Biochemist: The target is an allene oxide cyclase barrel-like domain-containing protein from Actinomycetes.

Target sequence: MADLIVLRVPNEVVVKVVDDVVDLTDPQIGQSGVFDDELYDPDGKLIGTSHGSFRIEYVRPGDGGLLTYYSEDLTLDDGTIHAEGWADFNDVRTSKWVYYPATGTGGRYEGLTGFRTWRMTGVRAAAEARILLAE

Starting minibinder: MKKLSKEDRELIKEVIDDLFDKAEKALESGDEDEFYKALGSPTKKQLLKQLKSLFEAIGGDSNLPKKKKPKELFEKIKEYKEIFEEEDKQ

The predicted pose of the binder on its target:
């Protein structure tokens, strides 16, 4: 009945980023950024863009996680997706996978829900991503 | 379990394995809100919506545990991880 949509983005290129993370090995609470990315599919075709932001909000007691809130609007050839949620910036800066909710906001994706997933593959340059959506 | 392509099945298994690992670690904190945040979600309600959608998409039981507490949600994620592991043995 419900179909799973899997968007594979082996290369998400950071076209523009403005942030105040001075030292990636020593990120600080309150640091934030805004980014514009281009999303390329497995064939190298540009299938969309993302415009988003992040802010490092606090250190999680117990394990030292740097709880960072991400918010993104993805504009794709066949619709739109909004994704937002928490990630541990320690995972981000060490190229581990992070996950947060995604919701279709238009076109093919309207009303679908799932996950926006990605890992950094180049500092301020690139990521690998997958977006999973289902009814 | 719905039919998934080989590539999609492998991707979903990766997601479930990672959710399991994050949930297992977050459960140790005893903090309900930090459990949801560790799985990326801003709220309990959003997490439940994501999990229900994921489980329905892979053809599993979409019924979430009645109490919907971190431990019960963790056990549900573990259930799906075990299902994928058993299918790999076949």
């Amino acid at each position: 009945m419900a179909d799973l949509i899997v968007l594979r983005v082996p290369n998400e290129v950071v076209v523009k980023v403005v942030d105040d993370v001075v030292d990636l090995t020593d990120p600080q609470i309150g640091q934030s950024g805004v980014f514009d990315d281009e999303l390329y599919d497995p064939d190298g075709k540009l299938i969309g863009t993302s415009h988003g932001s992040f802010r490092i909000e606090y250190v999680r007691p117990g394990d030292g996680g740097l709880l960072t809130y991400y918010s993104e609007d993805l504009t794709l050839d066949d619709g739109t997706i909004h994704a937002e949620g928490w990630a541990d910036f320690n995972d981000v800066r060490t190229s581990k996978w992070v996950y947060y909710p995604a919701t279709g906001t238009g076109g093919r994706y309207e009303g679908l829900t799932g996950f926006r997933t990605w890992r950094m593959t180049g500092v301020r340059a690139a990521a690998e991503a997958r977006i999973l959506l289902a009814e | 379990m719905k039919k998934l392509s080989k590539e999609d099945r492998e991707l979903i298994k990766e997601v479930i394995d990672d959710l399991f690992d994050k949930a297992e670690k977050a459960l140790e904190s005893g903090d309900e809100d930090e459990f949801y945040k560790a799985l990326g979600s801003p709220t309990k309600k959003q997490l439940l919506k994501q999990l229900k959608s994921l489980f329905e998409a892979i053809g599993g039981d979409s019924n979430l545990p009645k109490k919907k507490k971190p431990k019960e949600l963790f056990e549900k994620i573990k259930e799906y991880k075990e299902i994928f592991e058993e299918e790999d043995k076949q």

Structural biologist: Every structure and binding effect we discuss is a computational prediction, not a measurement.

Biochemist: In the binder's third helix, E56 grazes target E135 and A57 rests on target L4. Does the E56K/A57G variant enhance binding?

Structural biologist: Yes, predicted binding is enhanced, making this the running best. K56 forms a salt bridge with E135, while G57 only skims the surface. Charge pairing and reduced bulk may both help.

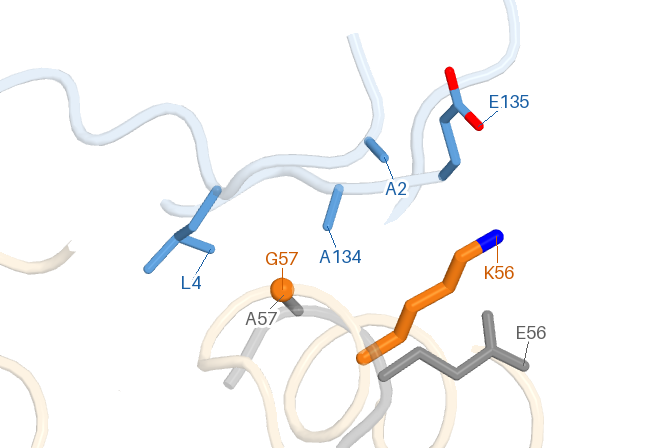
A57G and E56K appear with old side chains gray, new ones orange, and target A2, L4, A134 and E135 blue. Throughout, dashed lines are the polar contacts of just the one model drawn; the text follows the consensus of the predictions, so the two can differ.

Biochemist: Building on that, does D8E/K37V leave affinity intact? Binder D8 pairs with target R8, while K37 hydrogen-bonds to target Y58 and touches W86.

Structural biologist: No, predicted affinity drops sharply. V37 meets target L67 and W86, but both polar links disappear, probably explaining the loss.

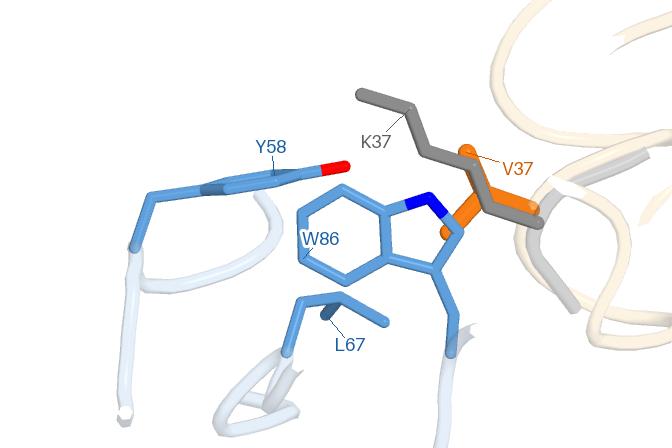
K37V is shown with target Y58, L67 and W86.

Biochemist: What does G40V/G57K do to affinity? The binder's loop residue G40 shares a backbone hydrogen bond with target W86; G57 skims target A2, L4 and A134.

Structural biologist: It lowers predicted affinity greatly. V40 keeps the bond and adds target Y99 and Y100, while K57 meets target A2, D3 and A134. Either side chain may disturb the close fit.

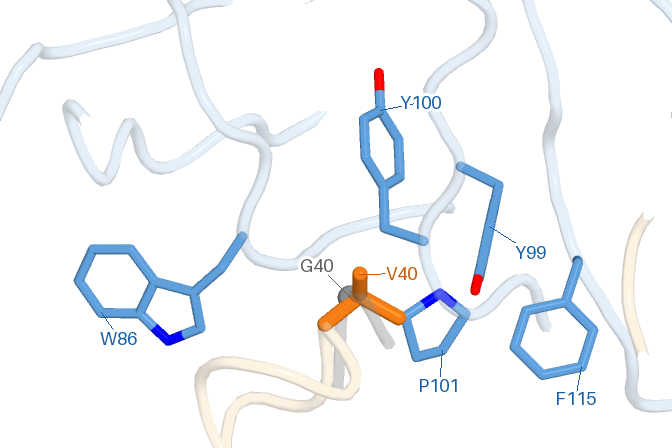
G40V is shown with target W86, Y99 and Y100.

Biochemist: Does L39Y/G57Y enhance binding? Binder L39 brushes target Y99 and F115, and G57 also makes only glancing contacts.

Structural biologist: No, modelled binding is greatly diminished. Y39 engages little, and Y57 lies against target L4 and A134. The rings may be too bulky.

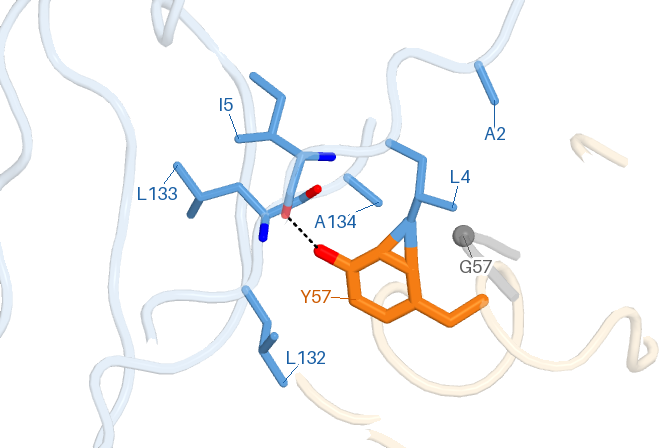
G57Y is shown with target A2, L4 and A134.

Biochemist: Does L4I/I12V/E34L leave affinity intact? Binder L4 grazes the target's L4, I12 contacts target L4 and L132, and E34 hydrogen-bonds to target Y58 beside R60.

Structural biologist: No, predicted affinity drops. I4 and V12 make little contact, and L34 touches target P61 instead. Losing glutamate's polar partnership may contribute.

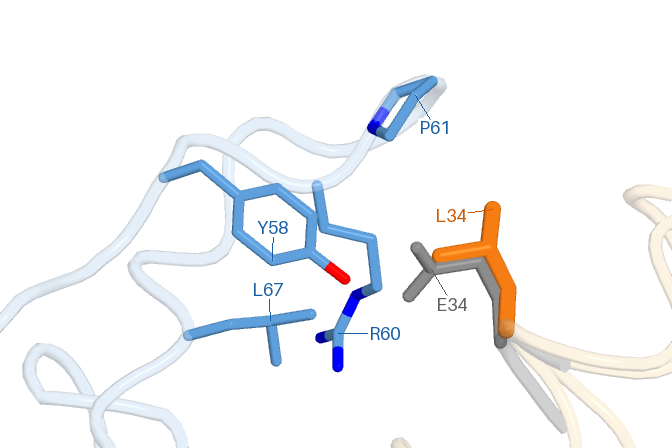
E34L is shown with target Y58, R60 and P61.

Biochemist: What does E34R/K37T do? Both original residues, in the binder's second helix, hydrogen-bond to target Y58.

Structural biologist: It lowers computed affinity substantially. R34 keeps its bond but leaves target R60, possibly through repulsion. T37 touches target L67 and W86 but seems too short to reach Y58.

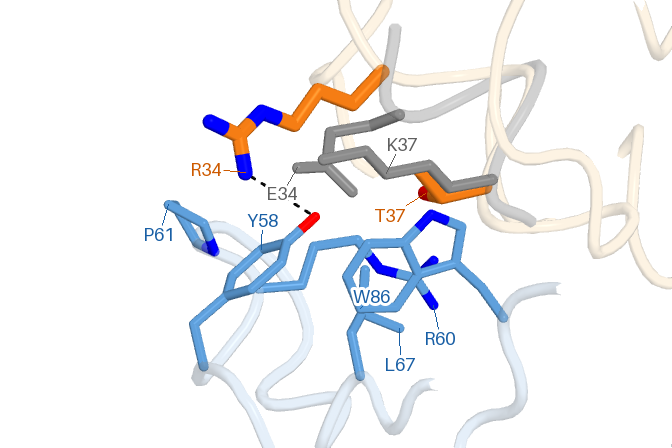
E34R and K37T are shown with target Y58, R60, L67 and W86.

Biochemist: Is binding enhanced by L11F/E34D? L11, in the binder's first helix, contacts target R8, R130 and L132; E34 bonds to target Y58.

Structural biologist: No, predicted binding is diminished. F11 spreads onto target V6, T117 and I131, perhaps displacing neighbouring contacts, while the shorter D34 loses the hydrogen bond.

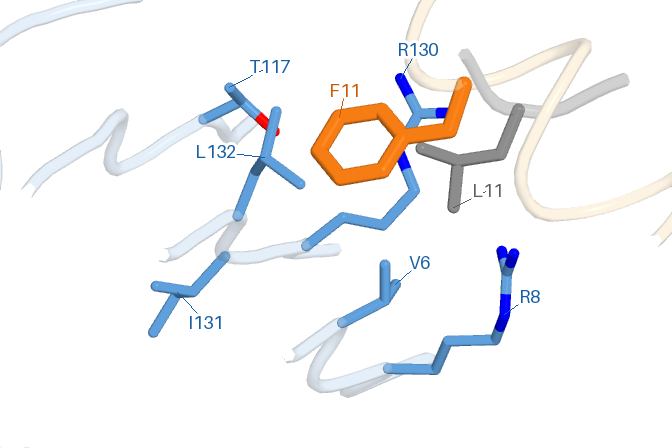
L11F is shown with target V6, T117, R130 and L132.

Biochemist: Does P42V/Q50F/G57L preserve affinity? Binder P42 touches target Y69 and P101, Q50 contacts target P101 and F115 and bonds to G114's backbone, and G57 skims target L4.

Structural biologist: No, modelled affinity falls steeply. V42 retains only Y69, F50 gains target Y99 but loses the bond, and L57 reaches target F115 and L132. Extra hydrophobic contact apparently cannot compensate.

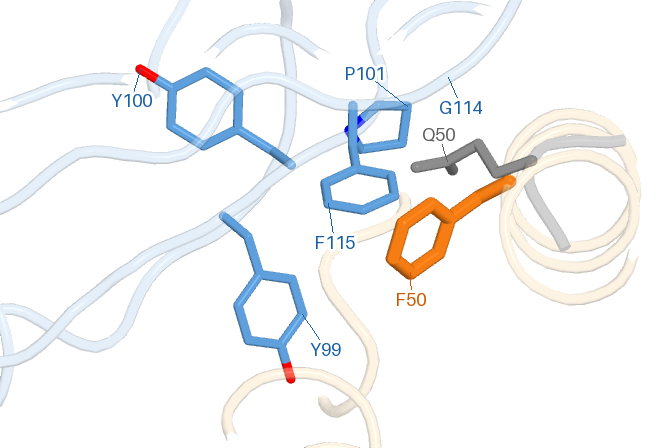
Q50F is shown with target Y99, P101, G114 and F115.

Biochemist: What does K37F/Q50M do? These binder positions hydrogen-bond to target Y58 and G114, respectively.

Structural biologist: It lowers predicted affinity greatly. F37 rests on target L67 and W86, and M50 on target F115. Neither replaces the hydrogen bonds, a likely cost.

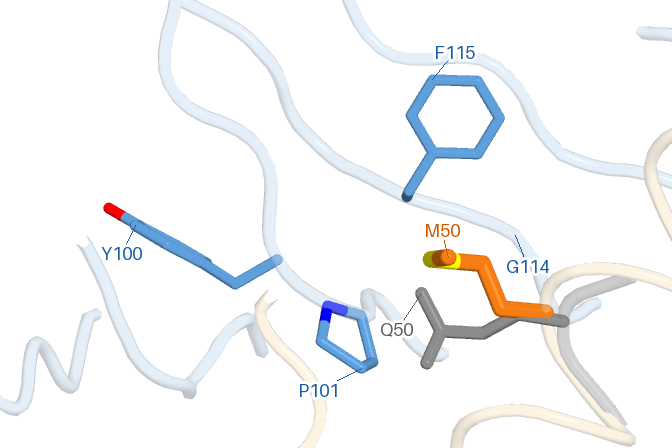
Q50M is shown with target P101, G114 and F115.

Biochemist: Does E14L/S53G enhance binding? Binder E14 pairs with target R130; S53 hydrogen-bonds to target T113 and E135's backbone.

Structural biologist: No, computed binding is much weaker. Both replacements hardly touch the target, and the binder shifts, plausibly because two polar anchors are gone.

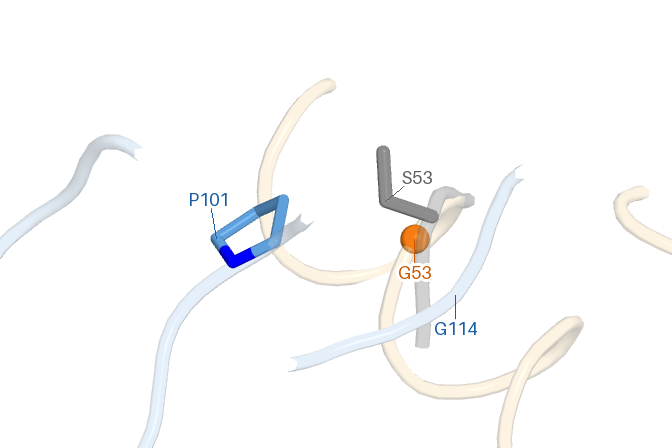
S53G is shown with target P101 and G114, the old binder overlaid on the new pose.

Biochemist: Does E14D/Q50L leave affinity intact? Binder E14 has that salt bridge, and Q50 its bond to target G114.

Structural biologist: No, predicted affinity drops. D14 keeps the bridge, while L50 contacts target Y99 and F115 without hydrogen bonding, making it the likelier cause.

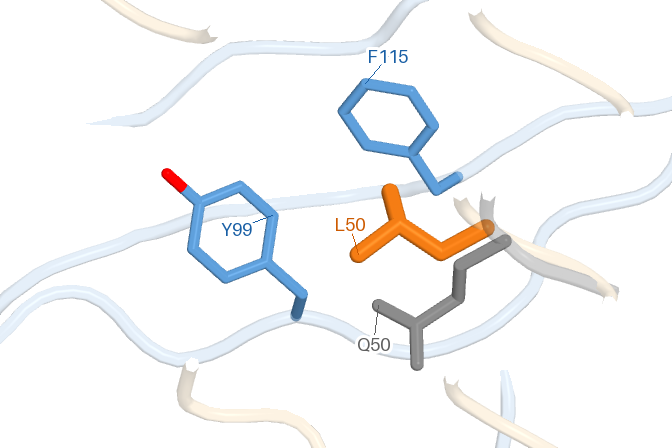
Q50L is shown with target Y99 and F115, the old binder overlaid on the new pose.

Biochemist: What does E7Y/L19H do? Binder E7 has a backbone hydrogen bond with target R8, and L19 leans on target F115.

Structural biologist: It lowers modelled affinity sharply. Y7 lies against target V6, R8 and R130. H19 still meets F115 but may be too polar there; nearby binder D18 and K22 also lose polar links.

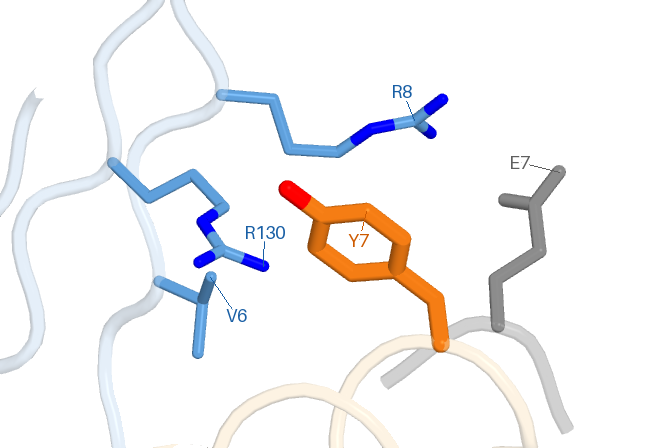
E7Y is shown with target V6, R8 and R130.

Biochemist: Does E7R/L11Y enhance binding? Both original binder residues contact target R8.

Structural biologist: No, predicted binding is greatly diminished, although Y11 hydrogen-bonds to target T117 and R130's backbone. R7 brings positive charge against R8, and the tyrosine may be oversized.

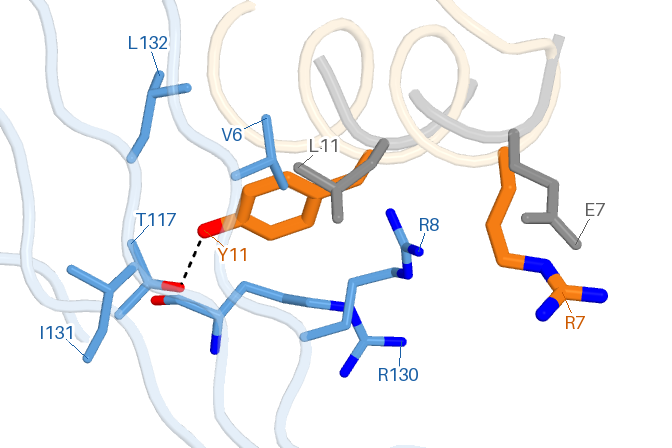
L11Y and E7R are shown with target R8, T117 and R130.

Biochemist: Does F20Y/P42S leave affinity unchanged? Binder F20 has no stable target contact, while P42 sits against target Y69 and P101.

Structural biologist: No, predicted affinity actually increases, and this becomes the running best. Y20 stays off the interface, while S42 hydrogen-bonds to target W86. That bond plausibly helps, though neither substitution is tested alone.

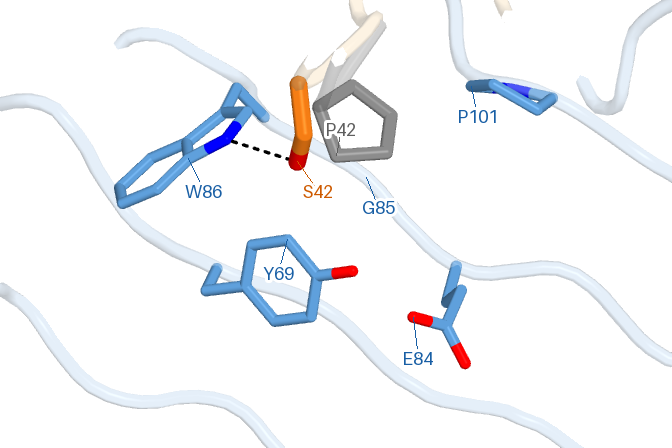
P42S is shown with target Y69, W86 and P101.

Biochemist: What does adding L27I/S53K do? Binder L27 lacks lasting target contact; S53 bonds to target T113 and E135.

Structural biologist: It lowers computed affinity. I27 remains uninvolved and K53 loses both bonds, suggesting that this spot suits a small hydroxyl-bearing residue.

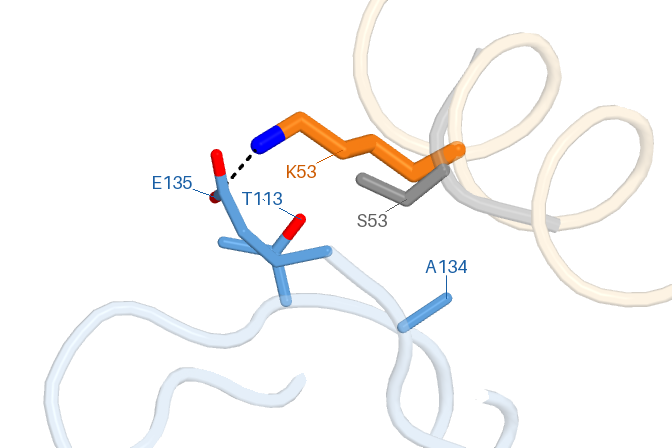
S53K is shown with target T113, A134 and E135.

Biochemist: Is binding enhanced by V15A/G40K? Binder V15 touches target Y99 and L132, and G40 bonds to target W86's backbone.

Structural biologist: No, predicted binding is far weaker. The binder repositions, A15 meets target F115, and K40 loses contact. The loop may need glycine's small size or flexibility.

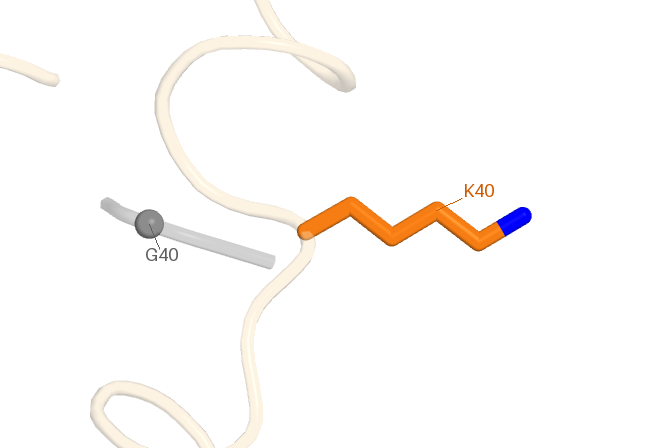
G40K is shown with the old binder overlaid on the new pose and no target residue near enough to draw.

Biochemist: Does L11W/K56I leave affinity intact? Binder L11 contacts target R8, R130 and L132, while K56 now only grazes target E135.

Structural biologist: No, modelled affinity drops. W11 reaches target W97 and F115 and bonds to T117; I56 meets target A2 and A134. Binder K2, E7 and D8 lose contacts, so tryptophan may unsettle that end.

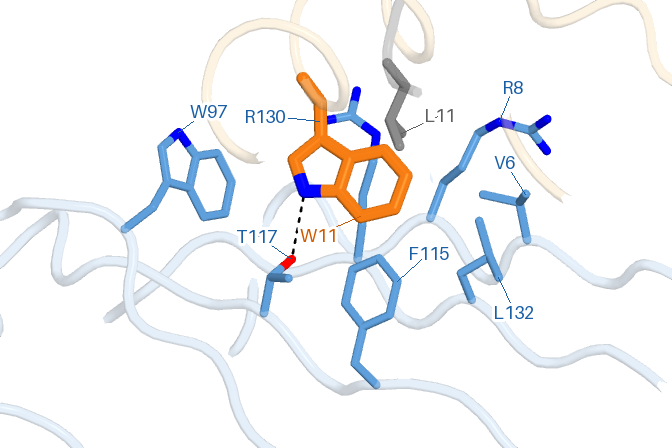
L11W is shown with target W97, F115 and T117.

Biochemist: What does L11F/A38K do? Binder L11 sits as before, and A38 brushes target R60.

Structural biologist: It lowers predicted affinity greatly. F11 adds target W97 and T117. K38 pairs with target D63 but lies against positive R60, so repulsion may compound the ring's bulk.

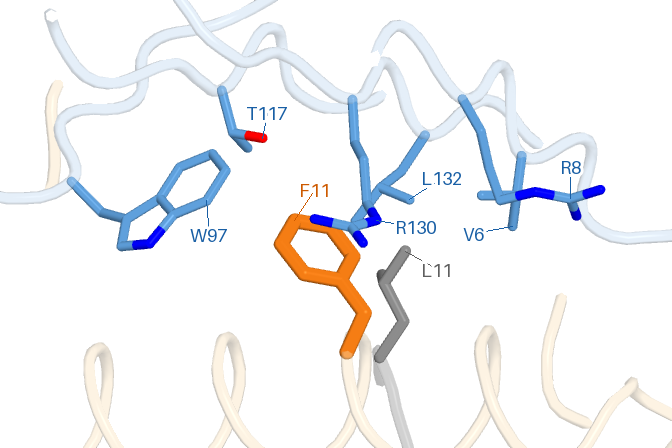
L11F is shown with target W97, T117, R130 and L132.

Biochemist: Does L11I/I12A/V15A enhance binding? All three original binder residues touch target L132, with I12 also on target L4 and V15 on target Y99.

Structural biologist: Yes, predicted binding is enhanced, giving a new running best. I11 keeps leucine's partners and adds target V6, A12 makes little contact, and A15 retains Y99. A slimmer helix face may settle better, though the substitutions' effects cannot be separated.

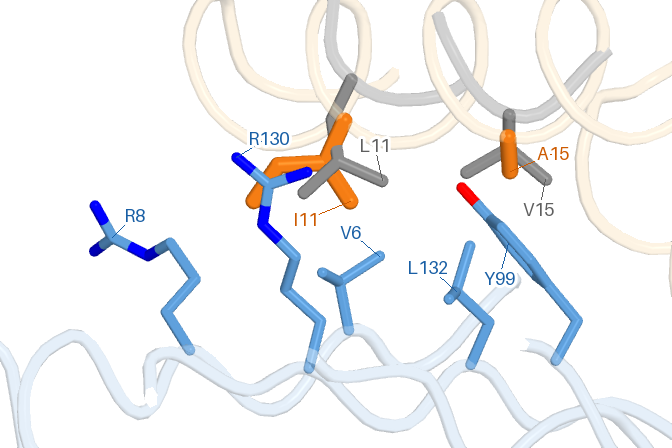
L11I and V15A are shown with target V6, R8, Y99, R130 and L132.

Biochemist: Which design is best overall?

Structural biologist: That variant, carrying L11I, I12A, V15A, F20Y, P42S, E56K and A57G. It is predicted to bind far better than the start, with a confidently modelled interface.

Final sequence: MKKLSKEDREIAKEAIDDLYDKAEKALESGDEDEFYKALGSSTKKQLLKQLKSLFKGIGGDSNLPKKKKPKELFEKIKEYKEIFEEEDKQ

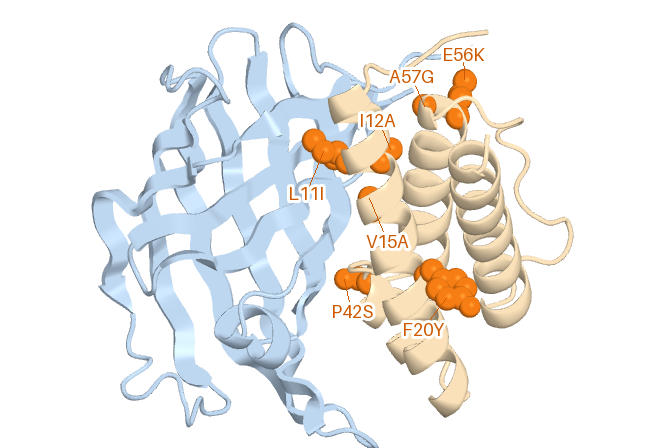
The final complex shows the target pale blue, the binder pale orange, and changed side chains as orange spheres.

Biochemist: What does this target want from a binder?

Structural biologist: The predictions favor compact packing among polar anchors. On the binder, that means acidic residues at 8 and 14 for target R8 and R130, E34 and K37 for target Y58, G40 and S42 for target W86, and Q50 and S53 for target G114, T113 and E135. They also favor an aliphatic residue at 11, alanines at 12 and 15 alongside I11, leucines at 19 and 54 against target F115, and K56 with G57.

They disfavor aromatics at 11, bulk at 40 or 57, hydrophobic replacements for the polar anchors, and positive charge at 7, 34 or 38, near target arginines. Because every variant combines substitutions, these preferences are inferences, but extra contacts alone often fail to improve predicted binding.